Client: The target is the putative pre-16S rRNA nuclease from Bifidobacterium longum subsp. infantis.

Target sequence: MVWLGVDLGNARVGLALSDPELTFAHPAGNIHVAGDYFFAIDEVLNVIEDEHVDHVIVGLPLQMDGTEGKSAKKARRWAANLEKRLQAESEDSDSTEYQIPQVSLIDERLTTVSAHRQLFEAHKASNKHRPVVDQQSAVVILQTALDRTRE

Starting binder: DEELKEEFEEFKELYKERFEKKKDYFKNRFKNNKILRKAGFESIEEVFEYLEEIMEIMALIKYERYKEELQ

Predicted complex (target, then binder):
């Protein structure tokens, strides 16, 4: 069972997945959205099923002072919608061993540092890895959550 | 100042040790599952290069958090 990291963006939803031992996050693709990341719900559900995800970590874009703006409230609504969809799928299952994947939000301020910017600047000149670079926020979000399970 | 530099290097070594234990996992995942190729990687060498860069970022995040806690 692995964990899924989600970076909600207006153009793309970035995905990351863990190894089964919850040690490392890696990029797991982008979902292209037309300005509204609610369109990504169905594809995220497919990834959860296909990769046997049991925890979903969604980035929470708090304001710098820790308060919730419109972006954070929208992210919470997205996570709640995902939870409803996962609950509905469990109710259609005949398996007594099915467990609903957990959905959690993580403060994105924990993932934002000046060094993160330096890596982006060093690799932006090369288009060679552009799709993978766009997934970096999801990787950092998930890795932060994984590291916290080891503290 | 030199003590803080040592802490940063310790965070980097922690991630490197974890990564070495996972290299076979990533090799097998790249071979047997398309998820890494769908993410945009064309070779396992690209995966290792990317993850090494991520480890540097994560070490710096931990280091900056450590510094903030000391204040």
């Amino acid at each position: 069972m692995v964990w899924l990291g989600v970076d909600l963006g207006n153009a793309r939803v970035g995905l990351a997945l863990s190894d089964p031992e919850l040690t490392f996050a890696h990029p797991a693709g982008n979902i292209h959205v037309a300005g509204d990341y609610f369109f990504a719900i169905d594809e995220v559900l497919n990834v959860i099923e296909d990769e046997h995800v049991d925890h979903v970590i969604v980035g929470l874009p708090l304001q710098m002072d820790g308060t919730e703006g419109k972006s954070a409230k929208k992210a919470r609504r997205w996570a709640a919608n995902l939870e409803k969809r996962l609950q509905a799928e469990s109710e259609d299952s005949d398996s007594t061993e099915y467990q609903i994947p957990q959905v959690s939000l993580i403060d994105e301020r924990l993932t934002t540092v000046s060094a993160h910017r330096q890596l982006f600047e060093a690799h932006k000149a090369s288009n060679k890895h552009r799709p993978v670079v766009d997934q970096q926020s999801a990787v950092v979000i998930l890795q932060t959550a994984l590291d916290r399970t080891r503290e | 100042d030199e003590e803080l530099k040592e802490e940063f290097e310790e965070f980097k070594e922690l991630y490197k040790e974890r990564f070495e234990k996972k290299k076979d996992y990533f090799k097998n995942r790249f071979k047997n599952n398309k998820i890494l190729r769908k993410a945009g990687f064309e070779s396992i060498e690209e995966v290792f290069e990317y993850l090494e860069e991520i480890m540097e970022i994560m070490a710096l995040i931990k280091y900056e958090r450590y510094k903030e806690e000391l204040q």

Consultant: Structures and binding changes alike are computed predictions for each variant, not measurements.

Client: What does the binder change I54V do?

Consultant: It is predicted to bind worse, so the starting design stays. Ile54, in the binder's third helix, rests against target Gln136 and Val139. Valine keeps no steady contact, probably because it is a carbon shorter.

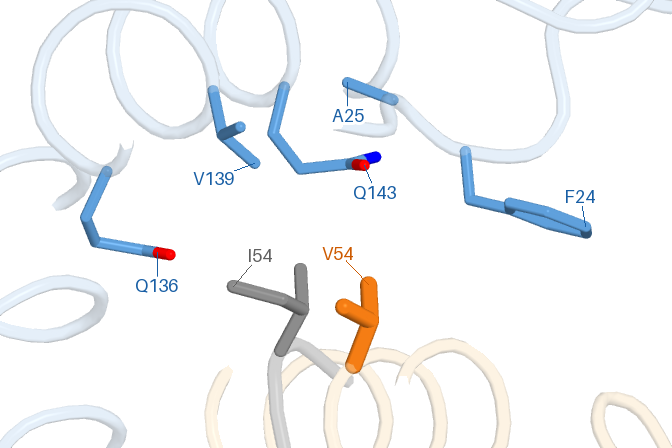
I54V near target Gln136 and Val139, with the old side chain gray, the new one orange and target residues blue. Here and below, any dashes link polar atoms that lie close in one sampled model; a bond that most other predictions lack is treated as absent in the text.

Client: What about R18K with E46Q?

Consultant: Predicted affinity is about the same, and neither is kept. In the first helix, lysine preserves Arg18's contacts with target Thr23 and Phe24 but loses its salt bridge to Asp147, suggesting that bridge matters little. Binder Glu46 only grazes the target, and glutamine makes no lasting contact.

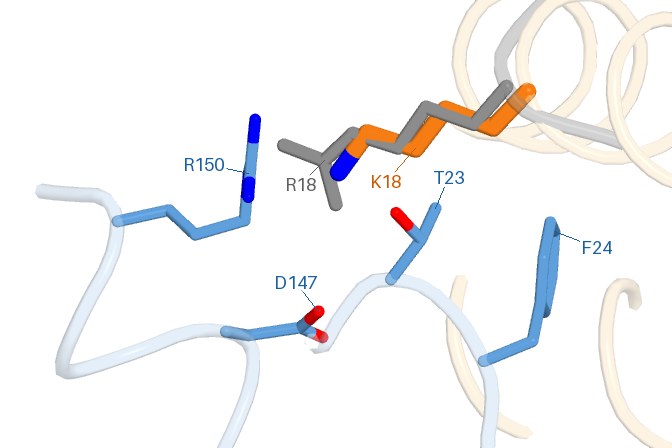
R18K beside target Thr23, Phe24, Asp147 and Arg150.

Client: And Y25F with R29L?

Consultant: The modelled interaction gets stronger, making this the current lead. Both sit in the first helix. Phe25 lies against target Asp19 and Pro20, as tyrosine did. Leu29 still touches target His26, giving up arginine's hydrogen bond to it and salt bridge to Glu51. This patch may prefer nonpolar partners, though neither change can be credited alone.

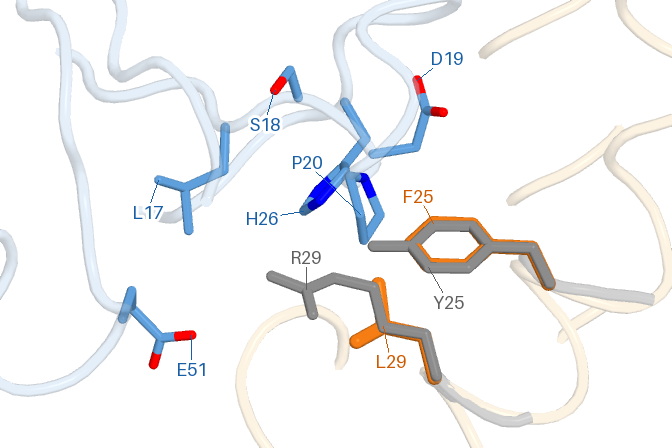
Y25F and R29L near target Asp19, Pro20, His26 and Glu51.

Client: How does L36H with E46T fare?

Consultant: It is a far poorer predicted binder and is dropped. Leu36, in the second helix, leans on target His26. Histidine loses that contact, and neighboring binder Ile35 loses target Leu17 and Ala28. Position 46 hardly engages the target either way, so the more polar residue at 36 is the likelier cause.

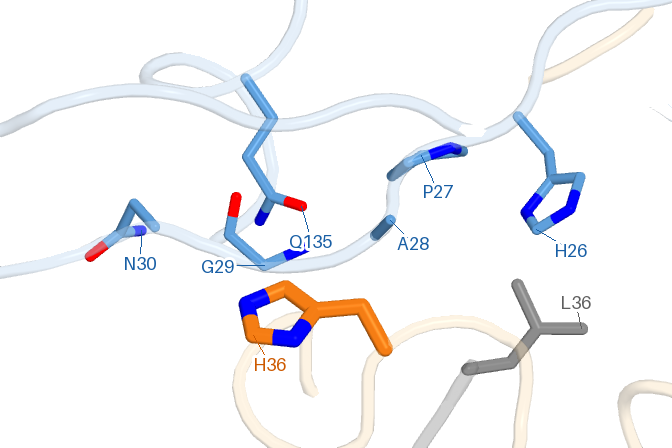
L36H near target His26, Pro27 and Ala28.

Client: What happens with E53Q and I61L?

Consultant: Predicted binding holds level, and the current lead stays. In the third helix, Glu53's hydrogen bond to target Asn127 fades to a glancing contact. Leu61 keeps target Thr111 and trades Thr112 for Val113, so a similarly sized hydrophobic residue seems acceptable there.

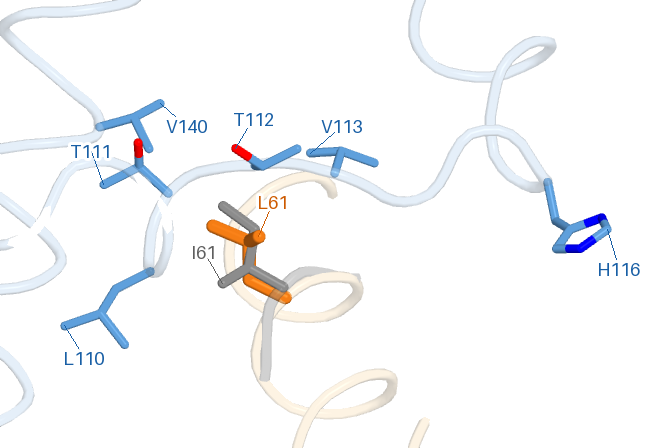
I61L beside target Thr111, Thr112 and Val113.

Client: The next step pairs F26S with M58H.

Consultant: Predicted affinity is much lower, so both are discarded. Phe26, in the first helix, meets target Phe24 and His26, which little serine does not reach. Met58, in the third, spans target Val140, Gln143 and Thr144. Histidine retains only Gln143 of these, while adding a hydrogen bond to Asp147. Lost nonpolar packing at either site could be responsible.

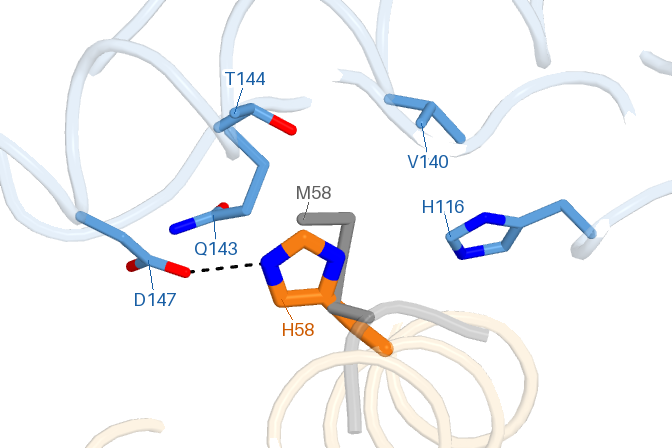
M58H near target Val140, Gln143, Thr144 and Asp147.

Client: What about N33S with R65A?

Consultant: The modelled interaction is essentially unchanged, and neither carries forward. Serine loses loop residue Asn33's faint contact with target Glu51. Alanine removes the third helix's Arg65 from beside target Arg148, easing a possible charge repulsion. Both positions appear peripheral.

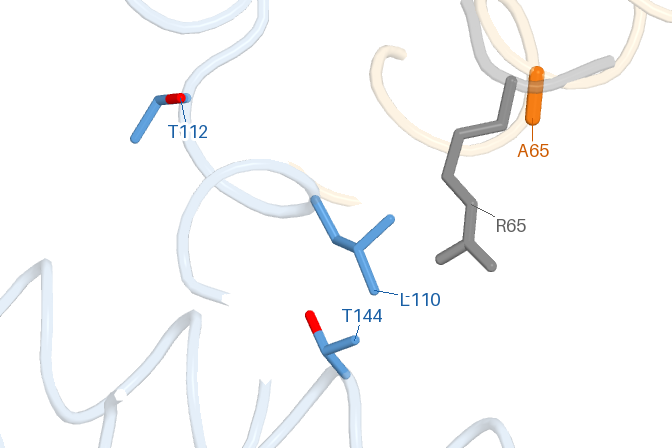
R65A with target Leu110, Thr112 and Thr144.

Client: And R18F with M55Y?

Consultant: That pair is computed to be unfavorable and is set aside. Phe18 touches target Thr23 and Arg150 but loses Phe24 and the Asp147 salt bridge. In the third helix, Tyr55 lacks methionine's contact with target Phe24, and binder Lys22 loses that ring too. Either bulky newcomer might disturb the fit around it.

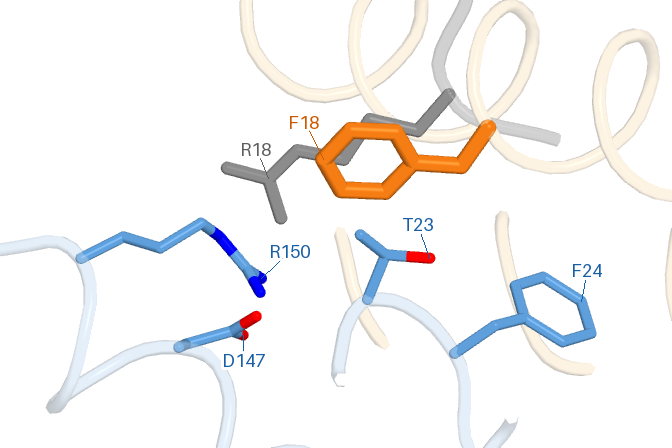
R18F beside target Thr23, Phe24, Asp147 and Arg150.

Client: What does I61T do alone?

Consultant: The modelled interaction gets weaker, so isoleucine stays. In the current lead it sits against target Thr111 and Thr112, whereas threonine only brushes Leu110 and Val113. Given that leucine seems tolerated, the site probably needs a larger nonpolar side chain.

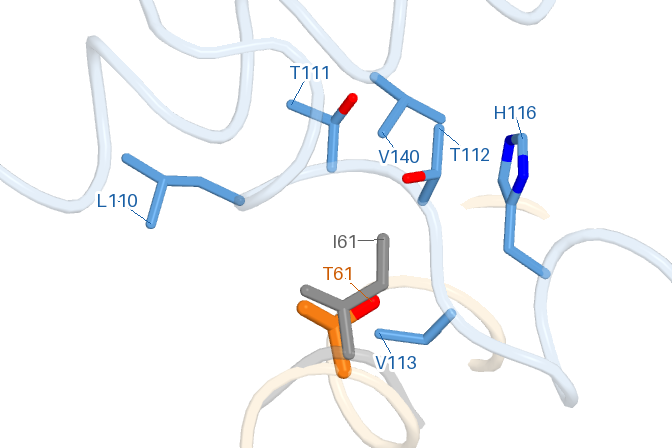
I61T near target Leu110, Thr111, Thr112 and Val113.

Client: How about R18E with I54V?

Consultant: Predicted affinity barely moves, and the pair is not kept. Glu18 holds target Phe24 but loses Thr23 and the Asp147 bridge, while Val54 keeps Val139 but loses Gln136. Valine alone was unfavorable in the starting design. Removing Arg18's positive charge near target Arg150 might compensate here, but the background also differs.

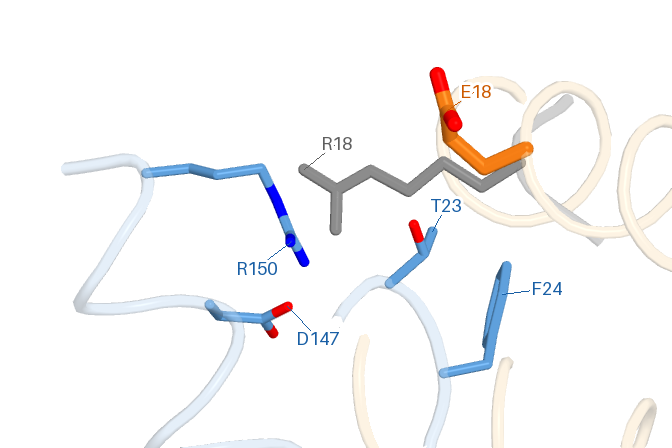
R18E beside target Thr23, Phe24, Asp147 and Arg150.

Client: And F19A?

Consultant: This variant is predicted to bind worse, so Phe19 remains in the first helix. Alanine still touches target Phe24, but presumably covers less of it. Binder Arg18 also loses target Thr23, and binder Leu51 loses His26, suggesting that the large ring supports the surrounding packing.

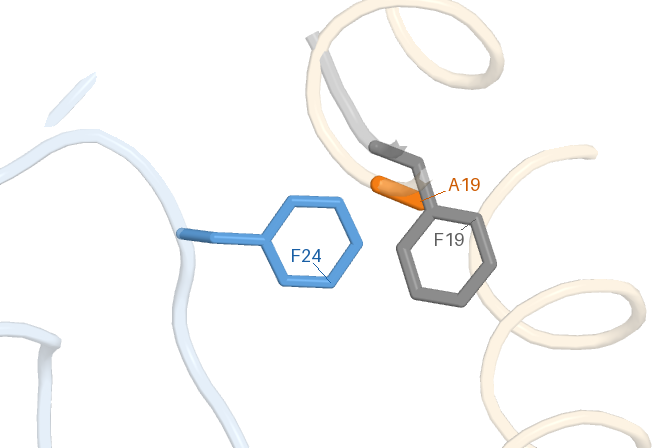
F19A beside target Phe24.

Client: What comes of L36T with L60H?

Consultant: The modelled interaction gets far weaker, and both are dropped. Thr36 loses leucine's contact with target His26. In the third helix, Leu60 nestles against target Leu119, while histidine merely skims it and His116. Both steps that make position 36 polar fare badly, although neither isolates it.

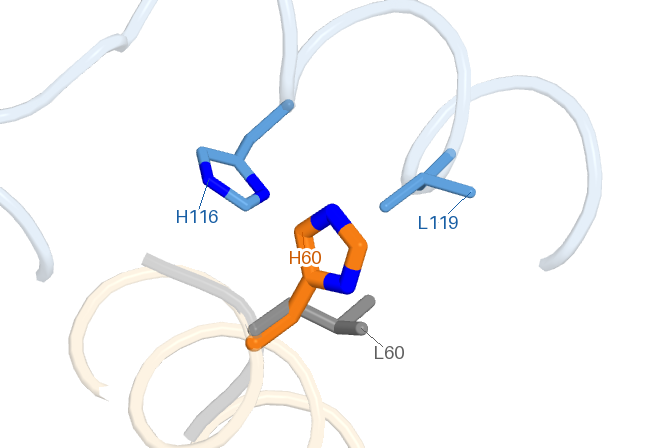
L60H near target His116 and Leu119.

Client: What about K22H with F26N?

Consultant: It is predicted to bind far worse, leaving the current lead in place. Lys22, in the first helix, forms salt bridges with target Asp19 and Glu21, and Phe26 contacts target Phe24 and His26. Losing the charge, the hydrophobic ring or both could matter, but the variant cannot be placed reliably on the target, so its contacts are unknown.

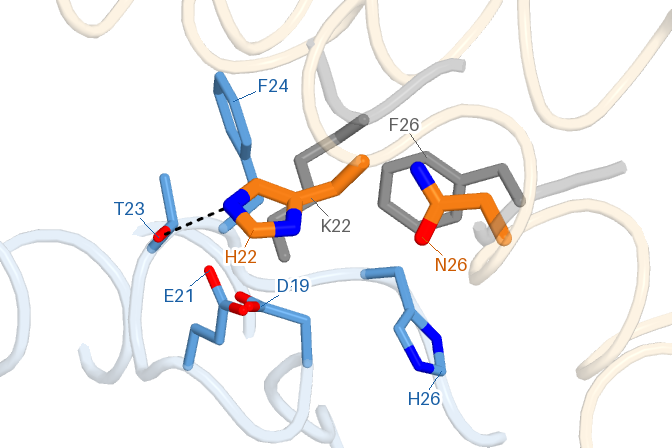
K22H and F26N with target Asp19, Glu21, Phe24 and His26.

Client: How does Y50F fare?

Consultant: Predicted affinity is higher, and this becomes the current lead. Tyr50, in the third helix, touches target Pro27 and Val132. Phenylalanine keeps those and also reaches Gln135, Gln136 and Val139. Without the hydroxyl, the ring probably settles more snugly into this partly nonpolar patch.

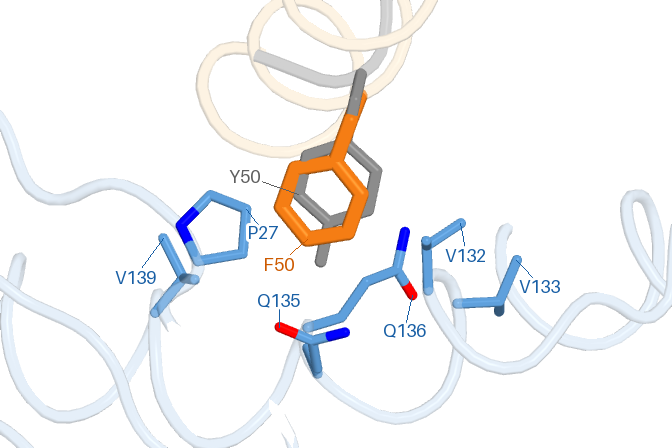
Y50F among target Pro27, Val132, Gln135, Gln136 and Val139.

Client: And F50M at that same position?

Consultant: It gives a poorer predicted binder, so Phe50 stays. Methionine retains target Pro27, Val132 and Gln136 but loses Gln135 and Val139. A flexible chain seems to fill this space less well than a flat ring.

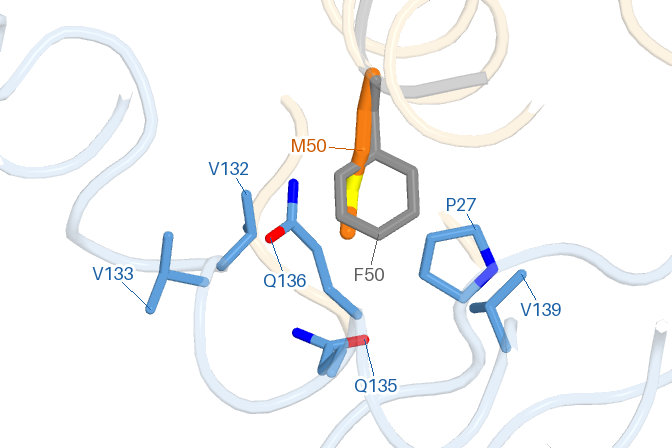
F50M among target Pro27, Val132, Gln135, Gln136 and Val139.

Client: What about R18G with F26L?

Consultant: The pair is computed to be favorable and joins the current lead. Leu26 keeps phenylalanine's contacts with target Phe24 and His26, so an aromatic ring seems unnecessary there. Gly18 only grazes Phe24, shedding both the Asp147 bridge and the like charge near target Arg150. Less repulsion or a better leucine fit might help, but the contacts do not clearly explain the gain.

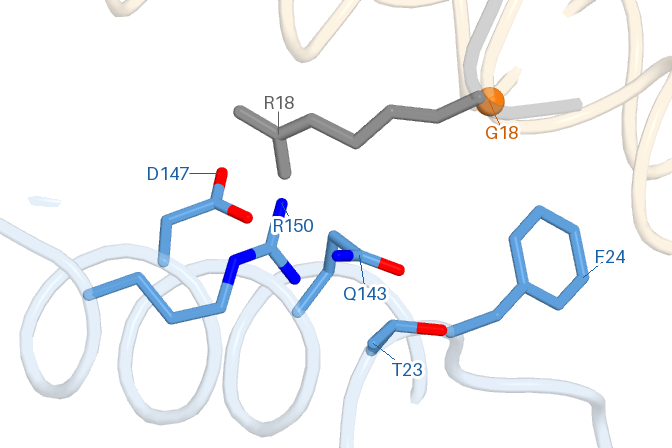
R18G near target Phe24, Asp147 and Arg150.

Client: Which design is best overall?

Consultant: The one carrying R18G, Y25F, F26L, R29L and Y50F. It is predicted to bind far better than the start, with a confidently modelled interface.

Its sequence: DEELKEEFEEFKELYKEGFEKKKDFLKNLFKNNKILRKAGFESIEEVFEFLEEIMEIMALIKYERYKEELQ

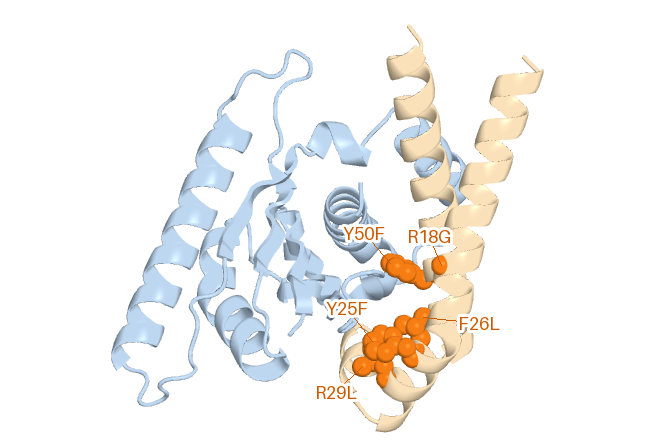
The final complex, with the target pale blue, the binder pale orange and side chains that differ from the start as orange spheres.

Client: What does this target want from a binder?

Consultant: The predictions favor nonpolar packing around target Phe24, His26 and Pro27. On the binder, that means a large side chain like Phe19, leucine or phenylalanine at 26, Leu36, and the Phe25 and Leu29 pair. Beside them, Lys22 offers a positive charge to target Asp19 and Glu21.

Along the binder's third helix, they favor phenylalanine over tyrosine or methionine at 50, isoleucine at 54, and isoleucine or leucine at 61. Met58 and Leu60 look worth keeping, though the evidence comes from paired changes. The salt bridges from binder Arg18 and Arg29 appear dispensable.

The predictions argue against adding aromatic bulk at 18 and 55 together, and against small or polar replacements at the hydrophobic contacts, especially 19 and 61 and probably 26 and 36.